Q: How can an antibody grip a surface that mixes charged side chains, small hydrophobic patches and exposed loop backbone? That is the problem posed by this site on a helix-turn-helix transcriptional regulator from Actinomycetes.

The target sequence is: MRLSQTETWLPQPDLARVDVGTVLQALSDPVRLRIVRLLDATGEGSCTTLDVPVKHSTVSHHLRTLRESGVLATRLVGNTRLSRLRKDELERRFPGLLTSVLAATPPVATPEPA

The starting antibody Fv is: VH: EVQLQESGPSLVKPSQTLSLTCSVTGDSITSDEWSWIRKFPGNKLEYMGYIGYLGKTYYHPSLKSRISITRDTSKNQYYLQLNSVTTEDTATYYCARLGQEYWGQGTSVTVSS VL: DIVLTQSPATLSVTPGDSVSLSCRASQSVSSYLHWYQQKSHESPRLLIKYVSQSLSGIPSRFSGSGSGTDFTLSINSVETEDFGMYFCQQSYSAPYTFGGGTKLEIK

This is the structural model for those sequences.
Amino acid sequence: MRLSQTETWLPQPDLARVDVGTVLQALSDPVRLRIVRLLDATGEGSCTTLDVPVKHSTVSHHLRTLRESGVLATRLVGNTRLSRLRKDELERRFPGLLTSVLAATPPVATPEPA
Amino acid sequence: EVQLQESGPSLVKPSQTLSLTCSVTGDSITSDEWSWIRKFPGNKLEYMGYIGYLGKTYYHPSLKSRISITRDTSKNQYYLQLNSVTTEDTATYYCARLGQEYWGQGTSVTVSS
Amino acid sequence: DIVLTQSPATLSVTPGDSVSLSCRASQSVSSYLHWYQQKSHESPRLLIKYVSQSLSGIPSRFSGSGSGTDFTLSINSVETEDFGMYFCQQSYSAPYTFGGGTKLEIK
């Protein structure tokens, strides 16, 4: 196992104390839904690697909103913030919720009709 | 229907650059996210990276210093370059639309002296 | 890493037979289990995502079931175009992993 140089997790809520409405509201924004789909596909991402149509400061705000709702966890590795979905915890707290959302939406991007 | 096909060498020597091409038909590469994925012996899957329709790239942190993904929209192709390969880069390489419902058939690449 | 064990390694059947392909995970993958088909000289094709969610255009004879560690892909009345390799894949915990595959072949 290779050790990271520095690894600290940013604050996140205990999902036992999170209402489902809070998670649904976090997932309703088109940019945040795209972020969640990208994280699901690759396992992790950062504001510099997520292909979304907003500037980095807005990506950082969306990542914070998702973290504070309980959808994702963020770790610090050196100066980089890496986010991942809280898949195990979300499935325990809200069985089927995240997978149903992911299954009901198209892949990361759907081509617009010409 | 969307089809993807990888092309490139099947044998690469250590320290060299692995270069692969993905040719896409049935859709424009500017309308989606396009990934490179590899499957190692032992069936581990690694998403190496993608190039998004906005041109932004994601690279797996373990590869960030050695990987480049680019595209040529006039040829409807996108490319993988992996520098300084070692035997640990031996794998089957796939191009795929991110989300995994459209894959190329894969190309086996061996890194060996 | 999560190991996915597929059985049997090879399944020989006559068209019209109904079959079940097994995938067992070394630990729970919840509902993050997917099934792919790969025919000779063709690209892998995603059949079923999240255990039982069929993709558009996939014949209704394919269905998935299971949860946690034990998963099944069922093919009712196998057709000649169904012969090939079948893989399960988990996306529950990185590194994501594939099973070793089951070869479905004509008897």
């Amino acid at each position: 196992m290779r050790l990271s140089q520095t690894e600290t997790w940013l604050p996140q809520p205990d999902l036992a104390r999170v209402d489902v409405g809070t998670v649904l509201q976090a997932l309703s924004d088109p940019v945040r839904l795209r972020i969640v789909r990208l994280l699901d596909a690759t396992g992790e991402g950062s504001c510099t690697t997520l292909d979304v149509p907003v500037k980095h400061s807005t990506v950082s705000h969306h990542l914070r909103t998702l973290r504070e709702s309980g959808v994702l966890a963020t770790r610090l590795v050196g100066n980089t913030r890496l986010s991942r979905l809280r898949k195990d915890e979300l499935e325990r707290r809200f069985p089927g919720l995240l997978t149903s959302v992911l299954a009901a939406t198209p892949p990361v991007a759907t081509p617009e009709p010409a | 229907e969307v089809q993807l096909q990888e092309s490139g060498p099947s044998l690469v020597k250590p320290s060299q650059t692995l270069s692969l091409t993905c040719s896409v038909t049935g859709d424009s590469i500017t309308s989606d996210e396009w990934s490179w994925i590899r499957k190692f012996p032992g069936n581990k899957l690694e998403y190496m990276g993608y190039i998004g329709y906005l041109g932004k790239t994601y690279y797996h942190p373990s590869l960030k210093s050695r990987i480049s993904i680019t595209r040529d929209t006039s040829k409807n192709q996108y490319y993988l370059q992996l520098n300084s390969v070692t035997t640990e880069d031996t794998a089957t390489y796939y191009c795929a639309r991110l989300g995994q419902e459209y894959w190329g058939q894969g190309t086996s690449v061996t890194v060996s002296s | 890493d999560i190991v996915l064990t597929q059985s049997p390694a090879t399944l020989s059947v006559t068209p019209g037979d109904s079959v079940s392909l097994s995938c067992r995970a070394s630990q729970s993958v919840s509902s993050y289990l997917h099934w792919y088909q790969q025919k000779s000289h063709e690209s892998p094709r995603l059949l079923i995502k999240y255990v039982s969610q069929s993709l558009s255009g996939i014949p209704s004879r394919f269905s998935g079931s299971g949860s946690g560690t034990d998963f099944t892909l069922s093919i009712n009345s196998v057709e000649t175009e169904d012969f090939g390799m079948y893989f399960c894949q988990q996306s529950y915990s990185a590194p994501y992993t594939f099973g070793g595959g089951t070869k479905l072949e004509i008897k």

A: Buried charges and backbone groups need polar partners, while hydrophobic patches need side chains that fit. Every structure and binding effect here is a computed prediction, not a measurement. Numbering runs sequentially along each chain, and residues without a heavy-chain or light-chain label belong to the target.

Q: The starting design is the current lead. What does heavy-chain D32G do in CDR-H1?

A: Predicted affinity increases, and the mutation is kept. The aspartate has no stable target contact, and glycine only grazes V108. Elsewhere, heavy-chain K56 gains a hydrogen bond to the T48 backbone, while heavy-chain Y50 loses L38. The benefit may be indirect, through a loop that settles differently.

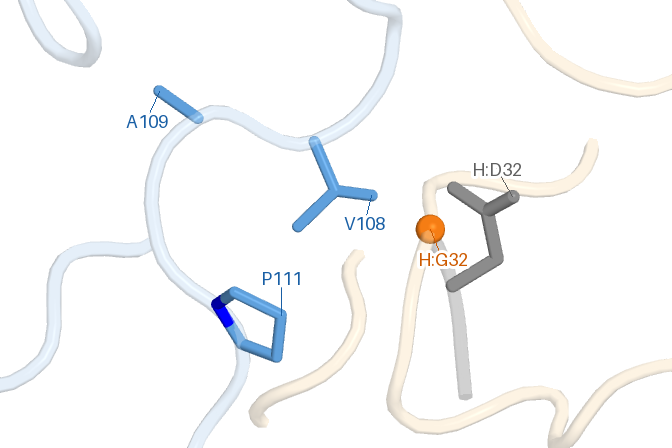
Heavy-chain D32G is shown near target V108, A109 and P111, with the old side chain gray, the new one orange and target residues blue. These views use one predicted model apiece and draw its polar contacts as dashes; the description keeps to bonds found in a majority of the models.

Q: What about heavy-chain L54W in CDR-H2?

A: It comes out behind in the prediction. Like leucine, tryptophan lies against D51, V52 and P53 and makes a backbone hydrogen bond to D51. Heavy-chain Y50 regains L38, but heavy-chain K56 loses its bond to the L50 backbone. The larger ring finds no new partner and may disturb its neighbours.

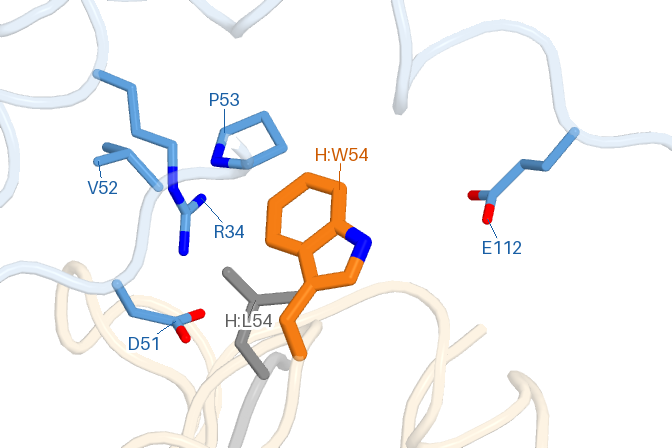
Heavy-chain L54W is shown with target R34, D51, V52, P53 and E112.

Q: How does light-chain Y96V fare in CDR-L3?

A: The predicted effect is negative. Tyrosine hydrogen-bonds to K87 and the backbone of D40 and G43, and rests against D40, A41 and T42. Valine keeps only the T42 contact. Short and lacking a hydroxyl, it cannot serve that polar cluster, which probably explains the loss.

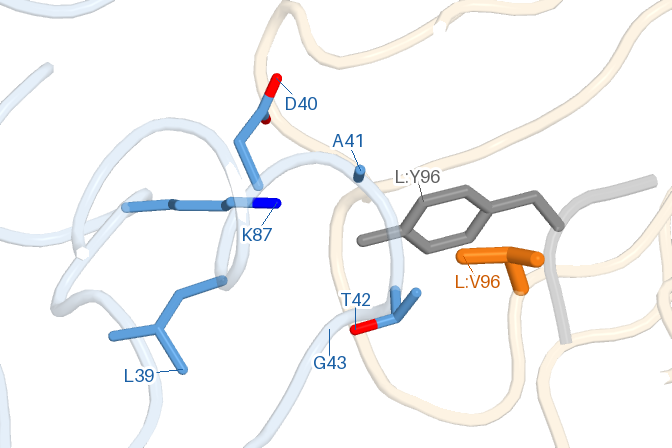
Light-chain Y96V is shown with target L39 through G43 and K87.

Q: And light-chain Y32A in CDR-L1?

A: Predicted affinity decreases sharply. The tyrosine ring lies against K87 and T99, a span that a methyl group is unlikely to cover. The variant has no reliable modelled placement, so its contacts are unknown, but the ring appears to be an important support.

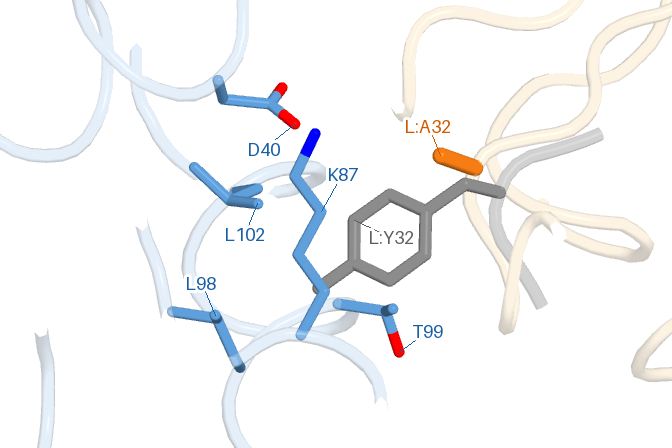
Light-chain Y32A is overlaid on the lead's pose near target D40, K87, L98, T99 and L102.

Q: What happens with heavy-chain Y50R in CDR-H2?

A: The variant falls behind in the prediction. Tyrosine sits against T42, whereas arginine only skims L38 and T42. Light-chain Y96 also loses its hydrogen bond to K87, although light-chain Y92 gains one through its backbone. This uncharged patch seems to suit a ring better than a flexible cation.

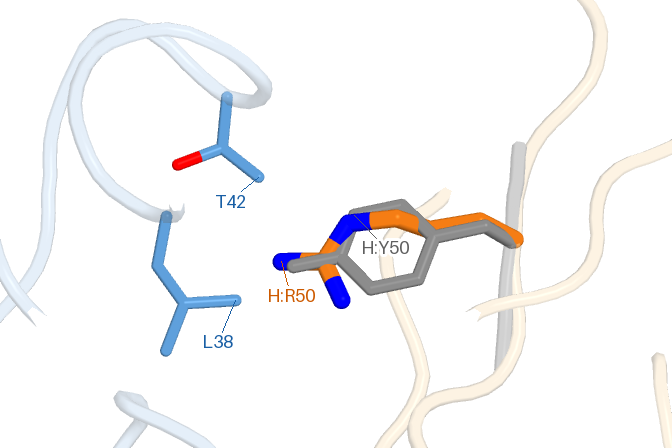
Heavy-chain Y50R is shown beside target L38 and T42.

Q: What if heavy-chain Y53Q is combined with light-chain S91Y/A94S?

A: The predicted effect is strongly negative. Heavy-chain Q53 hydrogen-bonds to R34, but gives up the tyrosine's packing there and its backbone bond to D51. Light-chain Y91 loses the serine's backbone bond to K87 and only brushes D40, A41 and K87. Light-chain S94 loses the alanine's faint contact with T42 and G43. Heavy-chain K56 also loses hydrogen bonds, and no single mutation can be blamed.

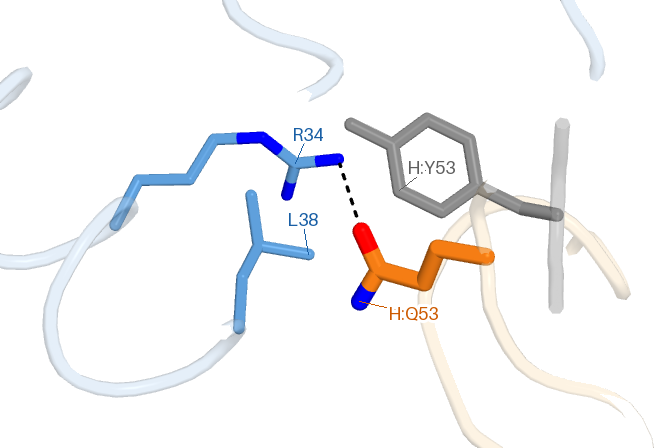
Heavy-chain Y53Q is shown near target R34 and L38, with the old binder overlaid on the new pose.

Q: How about light-chain Y50E in CDR-L2?

A: It lands far behind in the prediction, with no dependable binding geometry. Tyrosine hydrogen-bonds to D40 and covers T99, L102 and A103. Glutamate would remove the ring and bring a negative charge toward D40, both plausible penalties.

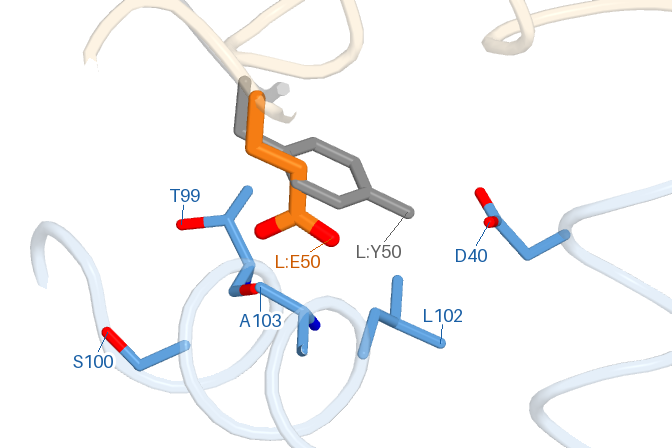
Light-chain Y50E is overlaid on the lead's pose near target D40, T99, S100, L102 and A103.

Q: What does light-chain S31R do in CDR-L1?

A: Predicted affinity decreases. Serine and arginine both make only glancing contact with E91 and T99, and no salt bridge forms. Elsewhere some contacts appear, while heavy-chain K56 loses its bonds to the T48 and L50 backbone. The local contacts do not explain the result.

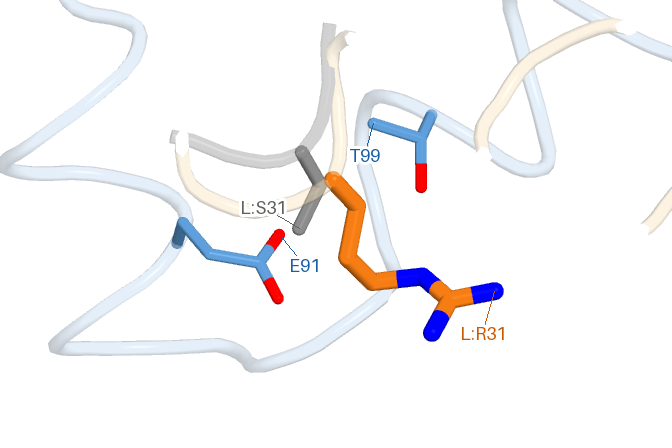
Light-chain S31R is shown beside target E91 and T99.

Q: And heavy-chain Y58I/L98D with light-chain Y96F?

A: Together they have a large negative predicted effect, and the complex cannot be placed reliably. In the current lead, heavy-chain Y58 meets T42 and heavy-chain L98, in CDR-H3, meets A41. Aspartate would put a charge against that alanine, and light-chain F96 lacks the hydroxyl for tyrosine's hydrogen bonds. Their separate costs are unknown.

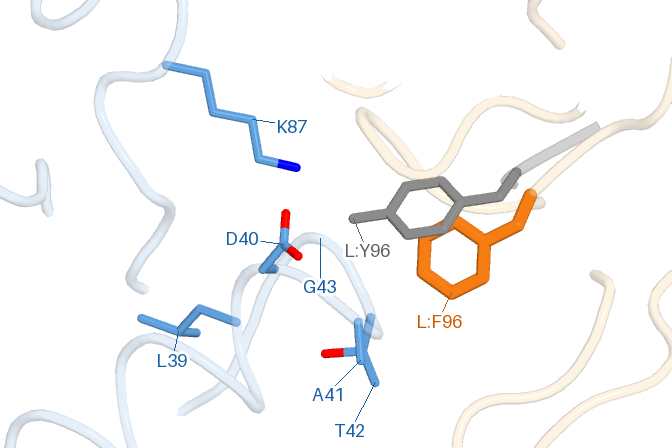
Light-chain Y96F is overlaid on the lead's pose near target L39 through G43 and K87.

Q: What comes of light-chain K49G/Q53E/Y96S?

A: Predicted affinity drops steeply, and no trustworthy pose emerges. Light-chain K49, a framework residue, touches A103 and hydrogen-bonds to its backbone, which glycine has no side chain to do. Light-chain Q53 skims T99, S100 and A103, where glutamate would add an unpaired charge. Light-chain S96 is probably too short for the tyrosine's partners. Any of these could contribute.

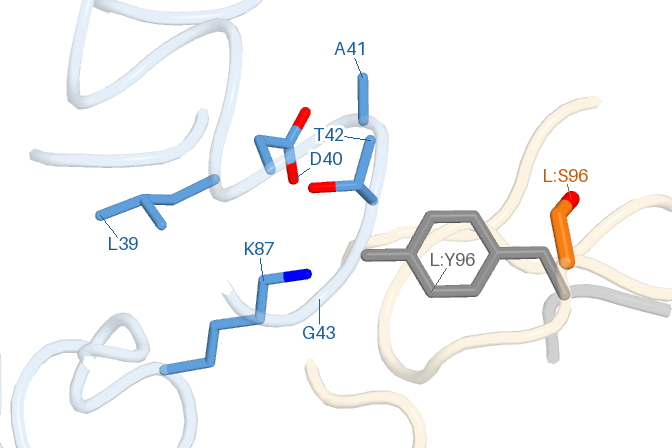
Light-chain Y96S is overlaid on the lead's pose near target L39 through G43 and K87.

Q: How does heavy-chain S31R/E33D/G99I fare?

A: It comes out ahead in the prediction and becomes the current lead. Heavy-chain R31 forms a salt bridge with E112, where serine only grazed V108. Heavy-chain D33 keeps the glutamate's salt bridge to R34, though it sits near the like charge of D51. In CDR-H3, heavy-chain I99 rests on P106, where glycine had no lasting contact. The charge pair and hydrophobic contact both look helpful, but the credit belongs to the set.

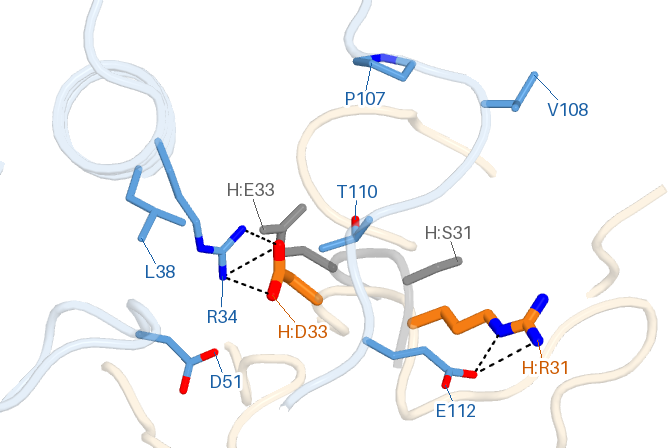
Heavy-chain E33D and S31R are shown with target R34, L38, D51, P107, V108, T110 and E112.

Q: What about heavy-chain L98Y?

A: The predicted effect is strongly negative. Leucine and tyrosine both sit against A41, so the contacts offer no explanation. The larger ring may crowd the space around this small residue.

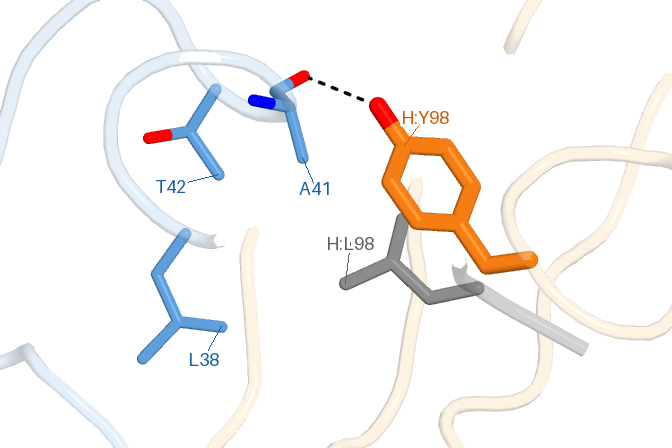
Heavy-chain L98Y is shown beside target L38, A41 and T42.

Q: And heavy-chain Y53Q with light-chain Q53N/A94L?

A: This set trails far behind in the prediction and yields no reliable arrangement. It removes the heavy-chain ring that lies against R34 and alters two light-chain residues with only marginal contacts, near A103 and T42 respectively. Both rounds containing heavy-chain Y53Q do poorly, which casts suspicion on it without isolating it.

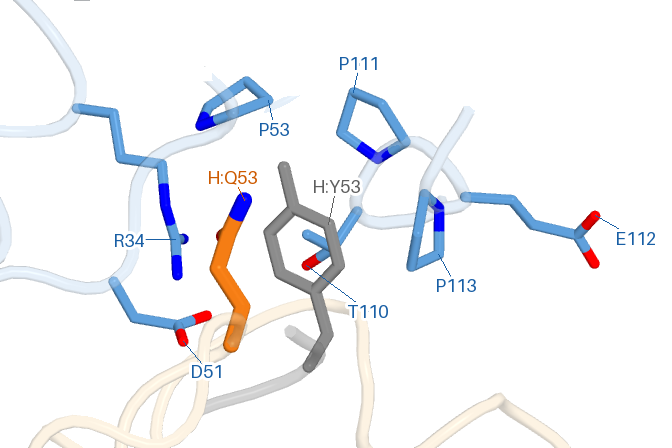
Heavy-chain Y53Q is overlaid on the lead's pose near target R34, D51, P53 and T110 through P113.

Q: What does heavy-chain Y50Q/G55N/L98Y do?

A: Predicted affinity decreases greatly, and the antibody docks differently. Heavy-chain Q50 trades the tyrosine's contacts with L38 and T42 for a faint one with A109. Heavy-chain N55 loses the glycine's backbone bond to D51, and heavy-chain Y98 leaves A41 to hydrogen-bond with D51. Heavy-chain L98Y is already unfavorable alone, so the share of the other two is unclear.

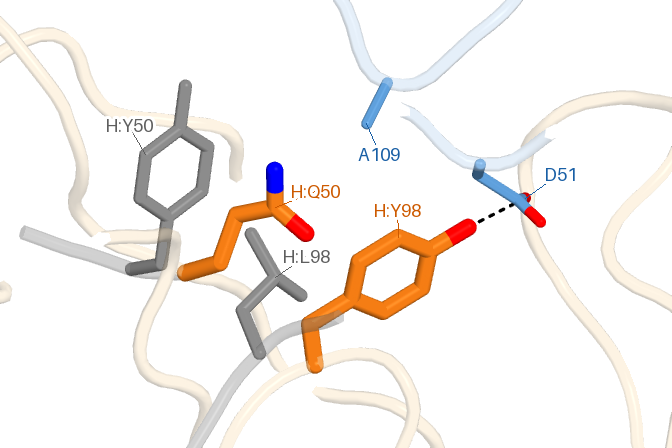
Heavy-chain Y50Q and L98Y are shown near target D51 and A109, with the old binder overlaid on the new pose.

Q: How does light-chain Y50W fare?

A: It ends up far behind in the prediction. Tryptophan still covers T99, L102 and A103, but the hydrogen bond to D40 disappears. Heavy-chain K56 also loses its L50 bond, and light-chain Y92 its packing against K87. Taken with the glutamate result, this suggests the position needs both a ring and a well-placed hydroxyl.

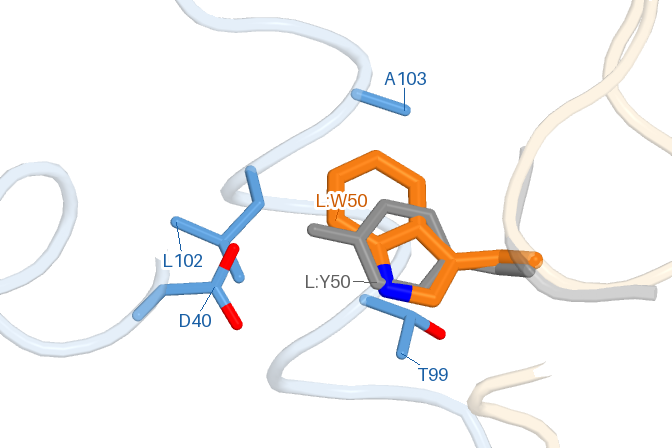
Light-chain Y50W is shown with target D40, T99, L102 and A103.

Q: What happens with heavy-chain G55R in CDR-H2?

A: The predicted effect is large and negative. Glycine makes a backbone hydrogen bond to D51, while arginine has no stable contact and the pose changes. The loop may need a backbone shape that glycine adopts most easily, which would also fit the round containing asparagine here.

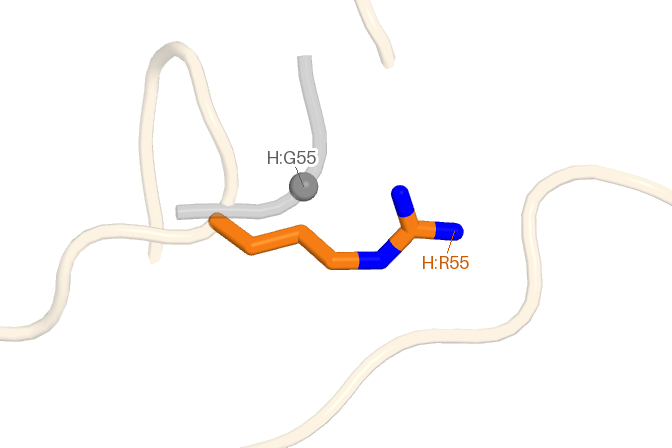
Heavy-chain G55R is shown with the old binder overlaid on the new pose and no target residue close enough to draw.

Q: And light-chain Q53I in CDR-L2?

A: Predicted affinity increases, so this mutation joins the current lead. Glutamine only brushes T99, S100 and A103, whereas isoleucine settles against A103. A hydrophobic side chain probably suits the alanine's methyl group better than a loosely held amide does.

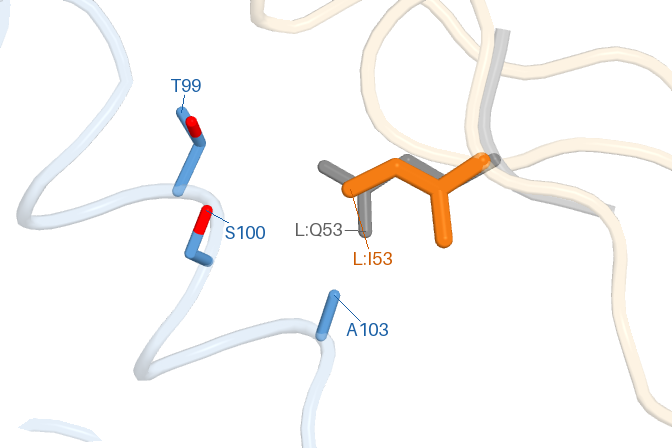
Light-chain Q53I is shown beside target T99, S100 and A103.

Q: What about heavy-chain D33Y in CDR-H1?

A: Predicted affinity falls sharply. Tyrosine contacts L38 and D51, hydrogen-bonds to the D51 backbone and removes the like-charge pairing. However, the salt bridge to R34 is gone, and heavy-chain Y53 loses contact with A109. The bridge appears to be worth more than these gains.

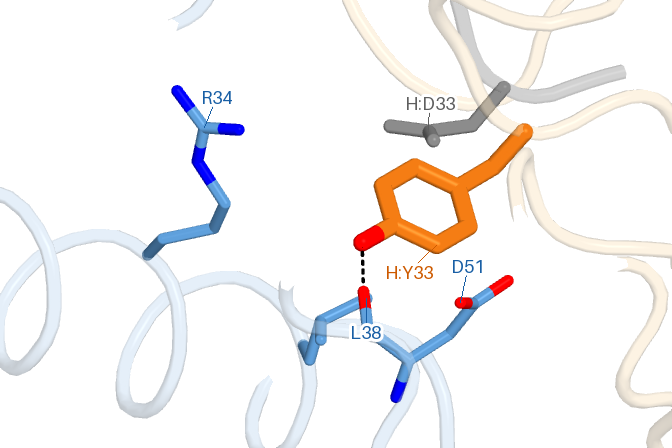
Heavy-chain D33Y is shown with target R34, L38 and D51.

Q: Which design is best overall?

A: The one carrying heavy-chain S31R/D32G/E33D/G99I and light-chain Q53I. It comes out far ahead of the start in the prediction, with a confidently modelled interface.

Its sequence is: VH: EVQLQESGPSLVKPSQTLSLTCSVTGDSITRGDWSWIRKFPGNKLEYMGYIGYLGKTYYHPSLKSRISITRDTSKNQYYLQLNSVTTEDTATYYCARLIQEYWGQGTSVTVSS VL: DIVLTQSPATLSVTPGDSVSLSCRASQSVSSYLHWYQQKSHESPRLLIKYVSISLSGIPSRFSGSGSGTDFTLSINSVETEDFGMYFCQQSYSAPYTFGGGTKLEIK

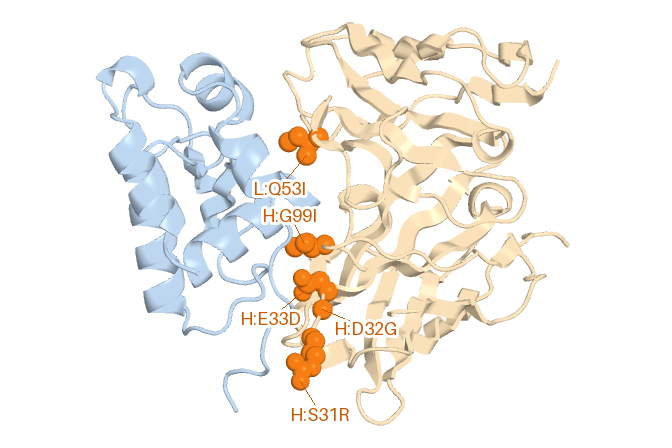
The final complex is shown with the target pale blue, the binder pale orange and side chains that differ from the start as orange spheres.

Q: What does this target want from a binder?

A: The predictions favor tyrosines at light-chain 50, for D40 and the T99, L102 and A103 patch, at light-chain 96, for K87 and the D40 and G43 backbone, and at light-chain 32, against K87 and T99. They also favor an acid at heavy-chain 33 to pair with R34, and heavy-chain Y50 over L38 and T42. Along the target's T49 to P53 loop, heavy-chain Y53, L54, G55 and K56 supply packing and backbone hydrogen bonds, with glycine apparently important at heavy-chain 55.

Aliphatic side chains suit the small hydrophobic spots, with heavy-chain L98 on A41 and light-chain I53 on A103. Glycine is preferred to aspartate at heavy-chain 32. Heavy-chain I99, on R37 and P106, is supported only as part of a set, as is heavy-chain R31, whose E112 bridge is not among the final model's main contacts.

The predictions discourage bulky rings at heavy-chain 54 and 98, arginines that find no charge partner, and giving up the R34 salt bridge or the light-chain tyrosines' hydrogen bonds for packing alone.